The target is an HNH nuclease domain-containing protein from a Poribacteria bacterium.

Target sequence: MSSSYISPVTRQLVAERAKRRCEYCQTQELMLGMPLEIEHIDPEVAGGSSDEFNLCLACPSCNRYKGIRTNGVDEETDDTASLFHPRQQEWQAHFSWRQNGLYLVGLTPSGRATIVTLQMNNSFVVRSRRAWAAAGWHPPQD

Starting nanobody, numbered sequentially along the chain: QVQLVETGGGLVQPGGSLRLSCTASGFTVESSLMTWYRQAPGKQRELVAVIIPIGGGTNYTDSVRGRFTISRDNTKNMVYLQMNSLKPEDTAVYYCNVVLYRSWGQGTQVTVSS

Predicted starting complex, target first:
């Protein structure tokens, strides 16, 4: 079944507005060595559109772990929370960096649920962040 | 306050040309990701062209590639859409926008009559 077509111009718009970073974990495309992916924030199977306001740029890891989910569990409160929404929420309100960019810290129920659900502090990615930070390339300075 | 005002639309014969203008205020077009969209009657709004701030690179939807050119004039804080070789299917209201701004201006009507 055809997923909705996303034109090259729309793909470029989404990538450039994201500054070619994963809009969940801020992993930079250049450092990853492979393209970031266009992701439907509200999944197509739940009626999510391919309008650019429902699209974000995500690294393969965040995209795979998110899957079709829009909610997760906040392990601090044990409540269900909506995952961070890149088009409707400000990243800095929900996440911060600890230990010079090695670990993401959730500042809200959504931030914490997103980190756990998308496994944004898994050991492989933390190891990569350590190398990037040592080179002075991470975290992004916006 | 962000404002975007589109002008330059009109009635043109197939094969003709028009240049649309977008006057921007409340932000600087030079540092912004600027877009043109269009909406034909009964259709969803579609992205037509984008111009990128760093390097000024451009991209277009397939149906207009090679015929339309997006550009900007940073001194006038304006964005343009040069439309050549116009076809009846280009008939639409055209809107400029800055990425993620959810308010649309009035747009400018382009009509290509066969």
């Amino acid at each position: 079944m055809s997923s909705s077509y996303i034109s090259p111009v729309t793909r470029q718009l989404v990538a450039e507005r994201a500054k070619r970073r994963c809009e969940y974990c801020q992993t930079q495309e250049l450092m990853l060595g492979m393209p970031l992916e266009i992701e439907h924030i509200d999944p197509e199977v739940a009626g999510g559109s391919s309008d650019e306001f429902n699209l974000c740029l995500a690294c393969p890891s965040c995209n795979r772990y998110k899957g079709i989910r829009t909610n997760g569990v906040d392990e601090e409160t044990d409540d269900t929370a909506s995952l961070f929404h890149p088009r409707q929420q400000e990243w800095q309100a929900h996440f911060s960096w600890r230990q010079n960019g090695l670990y993401l810290v959730g500042l809200t129920p959504s931030g914490r649920a997103t980190i756990v659900t998308l496994q944004m502090n898994n050991s492989f990615v933390v190891r990569s962040r350590r190398a990037w930070a040592a080179a002075g390339w991470h975290p992004p300075q916006d | 306050q962000v404002q975007l005002v589109e002008t330059g639309g009109g009635l043109v014969q197939p094969g003709g040309s028009l240049r649309l203008s977008c006057t921007a205020s409340g932000f600087t077009v030079e540092s912004s990701l600027m877009t043109w969209y269009r909406q034909a009657p009964g259709k969803q709004r579609e992205l037509v062209a984008v111009i990128i701030p760093i390097g000024g690179g451009t991209n277009y939807t397939d149906s207009v590639r090679g015929r339309f050119t997006i550009s900007r004039d940073n001194t006038k804080n304006m964005v343009y859409l040069q439309m050549n070789s116009l076809k009846p299917e280009d008939t639409a209201v055209y809107y400029c926008n800055v990425v993620l701004y959810r308010s649309w201006g009035q747009g400018t009507q382009v009509t290509v009559s066969s």

All structures and binding effects here are computed predictions, not laboratory measurements.

Problem: Will V50I, in CDR2, let the binder engage the target more strongly in the model?

Solution: Yes, more strongly. Valine packs against only the target's V9, whereas isoleucine also reaches Q12 and L13 on the same helix. The extra carbon probably fills space over this largely nonpolar patch. The mutant becomes the parent sequence, on which further mutations are made.

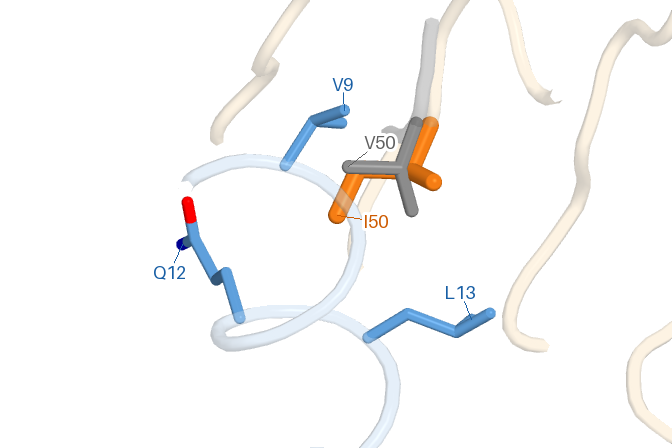
V50I beside target V9, Q12 and L13, with the old side chain gray, the new one orange and target residues blue. The close-ups each come from a single predicted structure, whose polar contacts are dashed; the text counts only contacts that most of the models share.

Problem: Is predicted binding worse or better with I52S+P53K, both in CDR2?

Solution: Worse. Position 52 trades packing against target E16 for a hydrogen bond to it, and the binder's framework residue L47 loses target T10. Neither proline nor lysine at 53 makes a steady contact. The new bond may not repay the lost packing, though this pair cannot separate the two mutations.

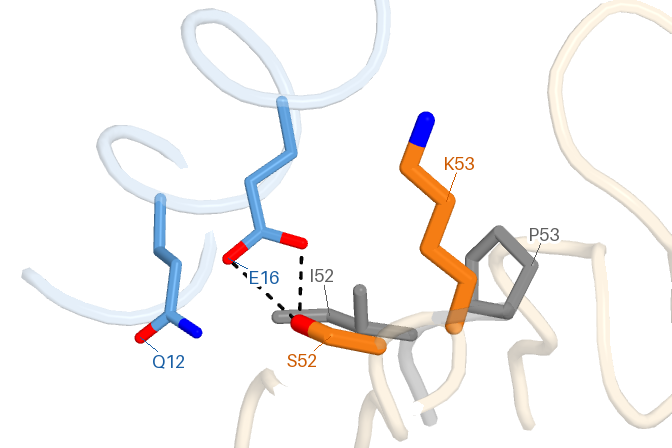
I52S+P53K with target Q12 and E16.

Problem: Describe the change in predicted affinity resulting from L33I+Y101R, in CDR1 and CDR3 respectively.

Solution: Predicted affinity holds about steady. L33 packs against target L13 and R17, while isoleucine meets E16 and R17, perhaps an even exchange. Either residue at 101 only grazes target F53, and binder L47 again loses T10. The parent sequence stays.

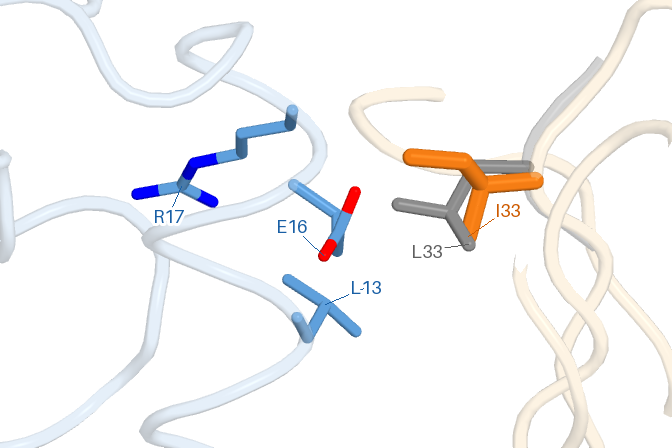
L33I with target L13, E16 and R17.

Problem: Would L33N+R102T, in CDR1 and CDR3, likely compromise the binder's modelled hold on the target?

Solution: Yes, severely. Polar asparagine touches target E16 in place of L13 and R17, and threonine gives up the arginine's packing against target F53. The binder shifts its pose, and its L47 leaves T10. Lost packing is a plausible cause, but either mutation could be responsible.

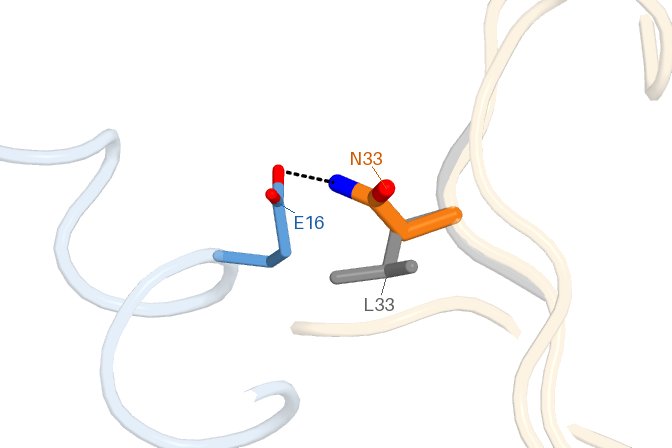
L33N near target E16, with the old binder superimposed on the new pose.

Problem: Is the I52S mutant predicted to be worse at binding than the parent sequence?

Solution: Yes, worse. Serine hydrogen-bonds to target Q12 and E16 instead of packing against E16, and binder R102 gains a bond to the backbone of target R87. However, binder L33 loses R17 and L47 loses T10. With leucine at 33, the polar gains apparently fail to cover the packing losses.

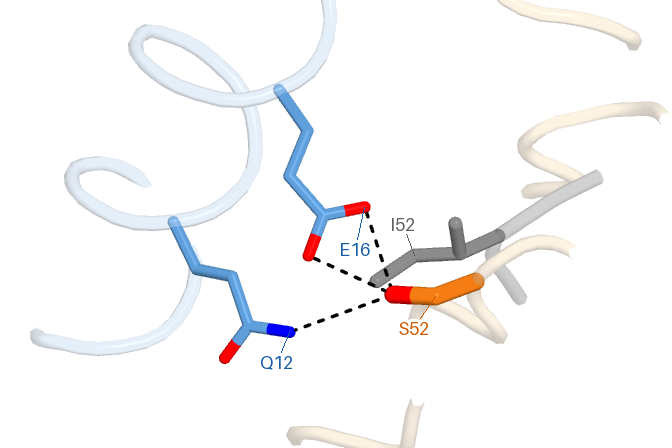
I52S with target Q12 and E16.

Problem: Will L33P+I52S let the binder engage the target more strongly in the model?

Solution: Yes, more strongly. Proline packs against target E16 in place of L13 and R17, and serine again bonds to Q12 and E16. Elsewhere, the binder's G57 backbone bonds to Q12, its N59 packs against P8 and its D62 bonds to Y5, although L47 loses T10 and R102 loses F53.

Since I52S alone lowers predicted affinity, proline makes the difference in this pair. Its compact, rigid ring may let CDR2 settle more fully against the helix. This mutant becomes the parent sequence.

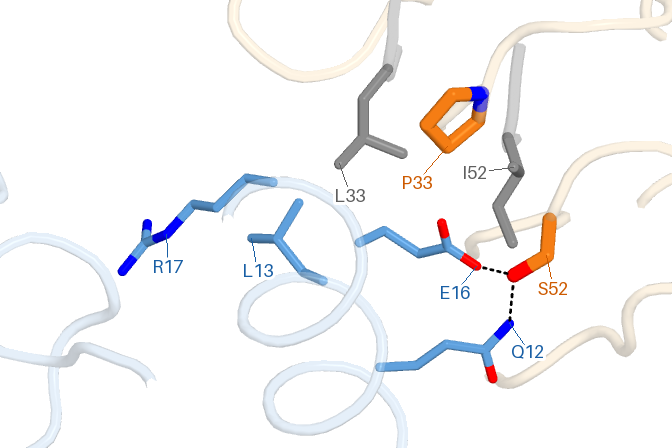
L33P+I52S with target Q12, L13, E16 and R17.

Problem: Is predicted binding worse or better with P53K?

Solution: Neither; it is essentially unchanged. Proline only brushes target E16, and lysine forms no lasting contact despite its opposite charge. This CDR2 position seems to contribute little, and P53 stays.

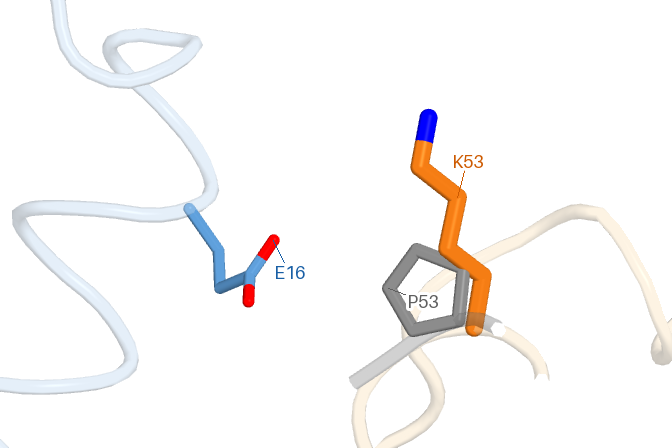
P53K near target E16.

Problem: Describe the change in predicted affinity resulting from I50M+S52F.

Solution: Predicted affinity falls sharply, and the model finds no reliable binding arrangement. In the parent sequence, I50 packs against target V9, Q12, L13 and E16, while S52 bonds to Q12 and E16. Phenylalanine cannot make those bonds, and both replacements may crowd the helix, so neither can be singled out.

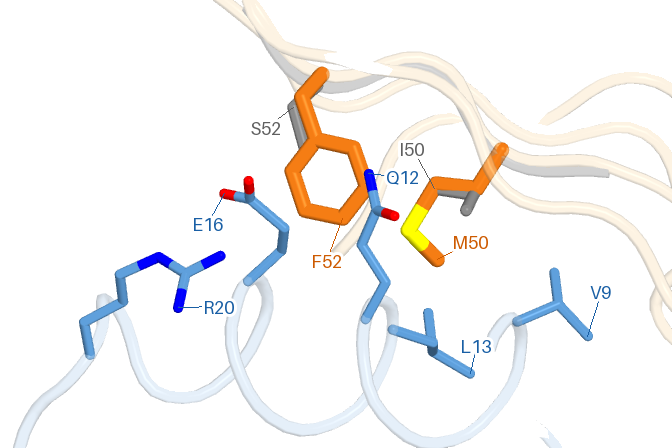
I50M+S52F overlaid on the parent's pose, with target V9, Q12, L13, E16 and R20.

Problem: Would E30S, in CDR1, likely compromise the binder's modelled hold on the target?

Solution: Yes, badly, leaving the binder's placement uncertain. E30 has no steady contact with the target, so the contacts do not explain this result. An effect on loop shape or overall charge is possible.

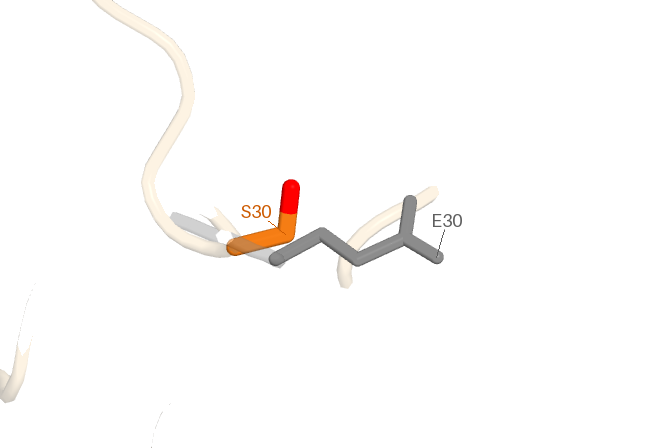
E30S overlaid on the parent's pose, with no target residue close enough to draw.

Problem: Is the R102D mutant, altered in CDR3, predicted to be worse at binding than the parent sequence?

Solution: Yes, far worse, and no dependable complex emerges. R102 no longer touches the target consistently in this parent, so no lost contact accounts for the drop. Reversing its charge might disturb CDR3 or longer-range electrostatics.

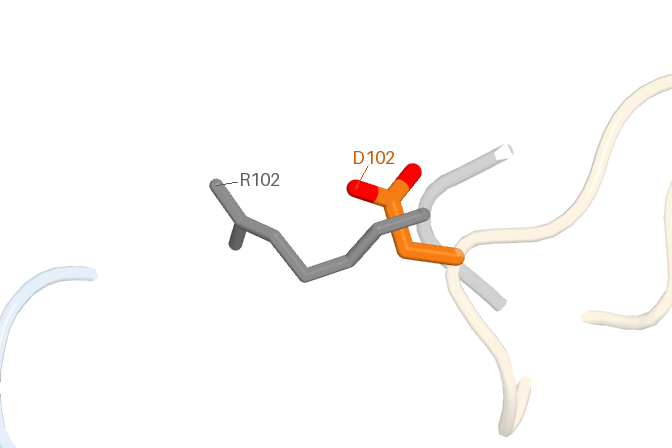
R102D overlaid on the parent's pose, with no target residue within drawing range.

Problem: Will G55E+T58S, both in CDR2, let the binder engage the target more strongly in the model?

Solution: Yes, more strongly, though the contacts do not show why. Position 55 has no steady target contact before or after, and threonine and serine at 58 both just skim target Q12. Neither mutation is tested alone, so the credit belongs to the pair. Both enter the parent sequence.

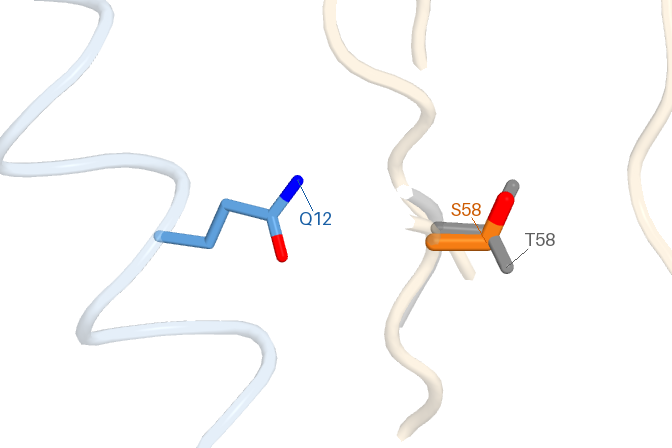
T58S beside target Q12.

Problem: Is predicted binding worse or better with I50V+G57A, both in CDR2?

Solution: Worse. Valine keeps target V9 and Q12 but loses isoleucine's contacts with L13 and E16. Alanine preserves the glycine's backbone bond to Q12, while nearby binder N59 loses its own bond to that residue. Reduced packing at 50 fits the earlier V50I result, but G57A may also contribute.

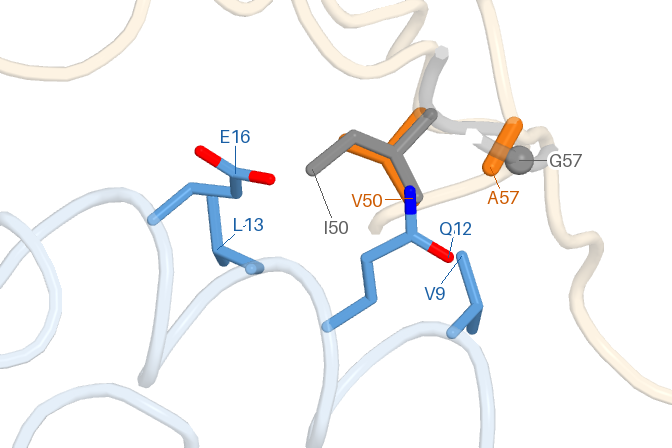
I50V+G57A with target V9, Q12, L13 and E16.

Problem: Describe the change in predicted affinity resulting from S52N.

Solution: Predicted affinity falls steeply. Asparagine keeps serine's hydrogen bonds to target Q12 and E16 and even packs against both, so the contacts alone do not explain the loss. The larger amide may fit awkwardly in this parent: extra contact need not mean a better fit.

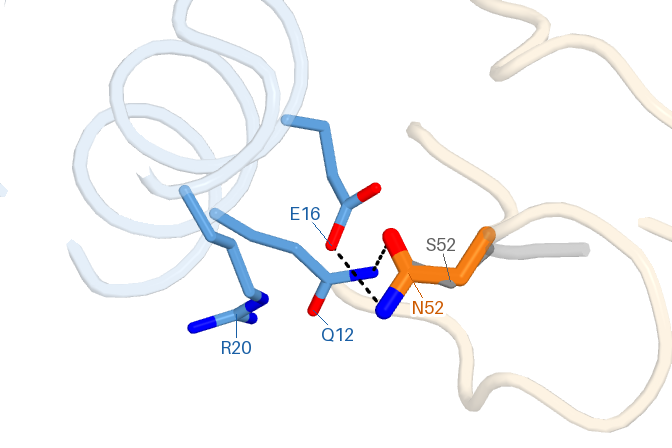
S52N with target Q12, E16 and R20.

Problem: Would P33F likely compromise the binder's modelled hold on the target?

Solution: Yes, greatly. Phenylalanine packs against target E16 as proline does, but binder S52 loses its bond to E16 and the G57 backbone loses its bond to Q12. The bulky ring probably nudges CDR2 out of position.

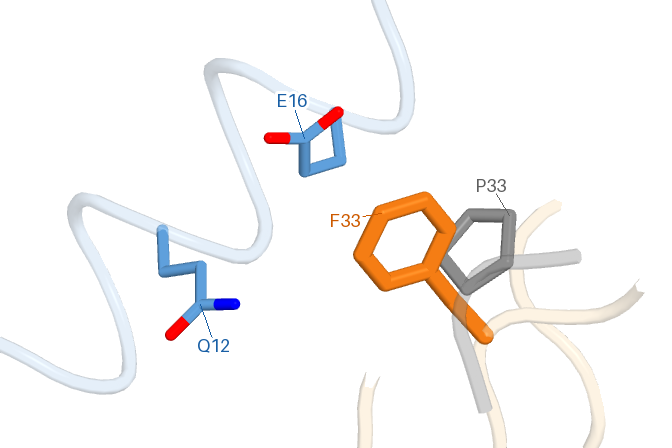
P33F with target Q12 and E16.

Problem: Is the I50D mutant predicted to be worse at binding than the parent sequence?

Solution: Yes, much worse, and the model cannot place the binder with confidence. Isoleucine covers target V9, Q12, L13 and E16. Aspartate would put a negative charge against two hydrophobic side chains and near a glutamate, which probably makes it costly to bury.

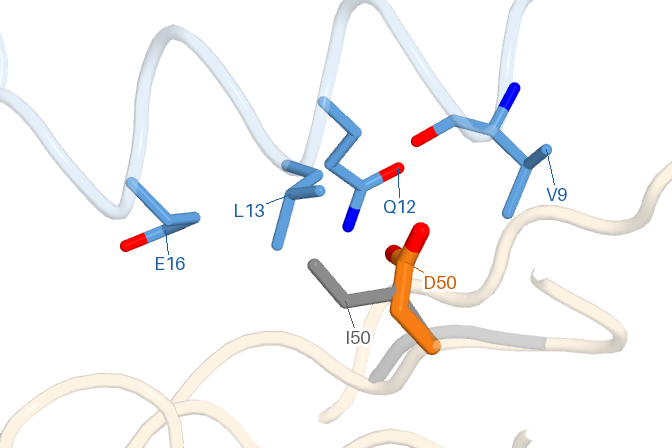
I50D overlaid on the parent's pose, with target V9, Q12, L13 and E16.

Problem: Will L100I, in CDR3, let the binder engage the target more strongly in the model?

Solution: No, about as strongly. Leucine packs against target R17, whereas its isomer makes only glancing contact, suggesting that this packing adds little. The parent sequence keeps L100.

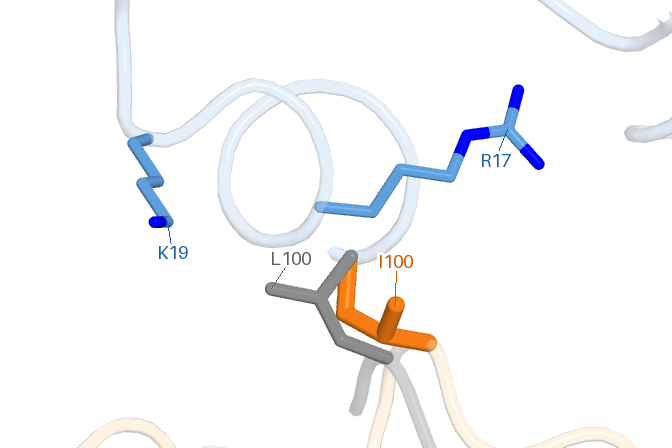
L100I with target R17 and K19.

Problem: Is predicted binding worse or better with V99M, in CDR3?

Solution: Worse. Valine packs against target L13 and R17, and methionine keeps both while adding E16. The added contact brings no benefit, perhaps because a long, flexible chain fits this site less neatly than a short, branched one. V99 stays.

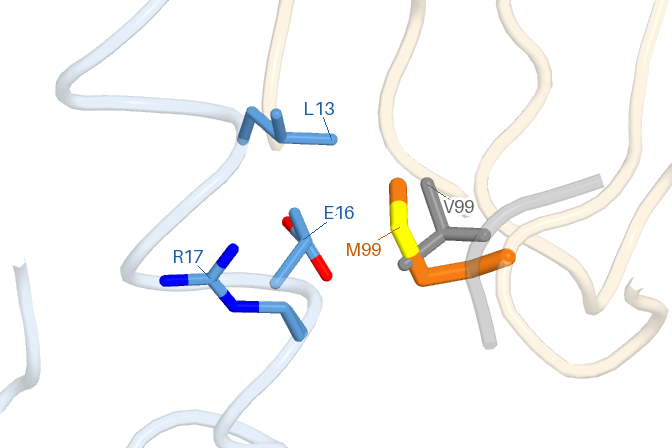
V99M with target L13, E16 and R17.

The best design overall carries L33P+V50I+I52S+G55E+T58S. It is predicted to bind far better than the starting nanobody, and its interface is modelled with confidence.

Final sequence: QVQLVETGGGLVQPGGSLRLSCTASGFTVESSPMTWYRQAPGKQRELVAIISPIEGGSNYTDSVRGRFTISRDNTKNMVYLQMNSLKPEDTAVYYCNVVLYRSWGQGTQVTVSS

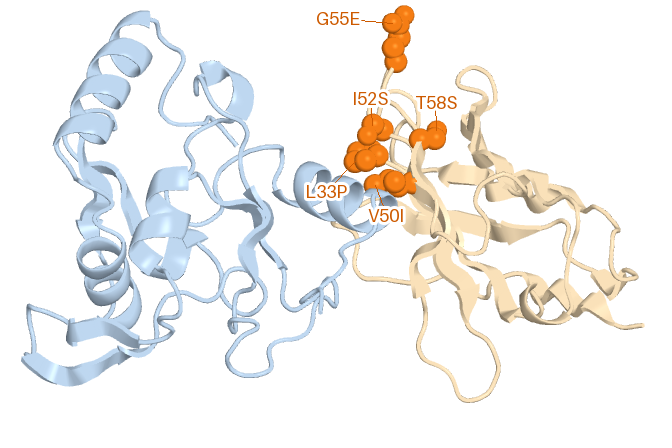
The final complex, with the target pale blue, the binder pale orange and side chains that differ from the start as orange spheres.

The predictions favor a binder that covers the target's helical face from P8 to R17 with moderately sized hydrophobic side chains. Isoleucine is the preferred residue at binder position 50, spanning target V9, Q12, L13 and E16. Binder L47 adds packing against V9 and L13, and compact V99 against L13 and R17. Either leucine or isoleucine serves at 100.

Around that core, the predictions favor proline at binder position 33 together with serine at 52, since the serine is a liability alongside leucine. Binder S52, N59 and the G57 backbone all hydrogen-bond to target Q12, and S52 also bonds to E16. Framework residues Y37 and D62 bond to the target's loop residues E52 and Y5 respectively, though neither is tested by mutation. The binder's E55 and S58 help as a pair, for reasons that remain unclear.

The predictions argue against aspartate at binder position 50, phenylalanine at 33, asparagine at 52 and methionine at 99. They also favor keeping the binder's E30 and R102, even though neither steadily touches the target in the final design.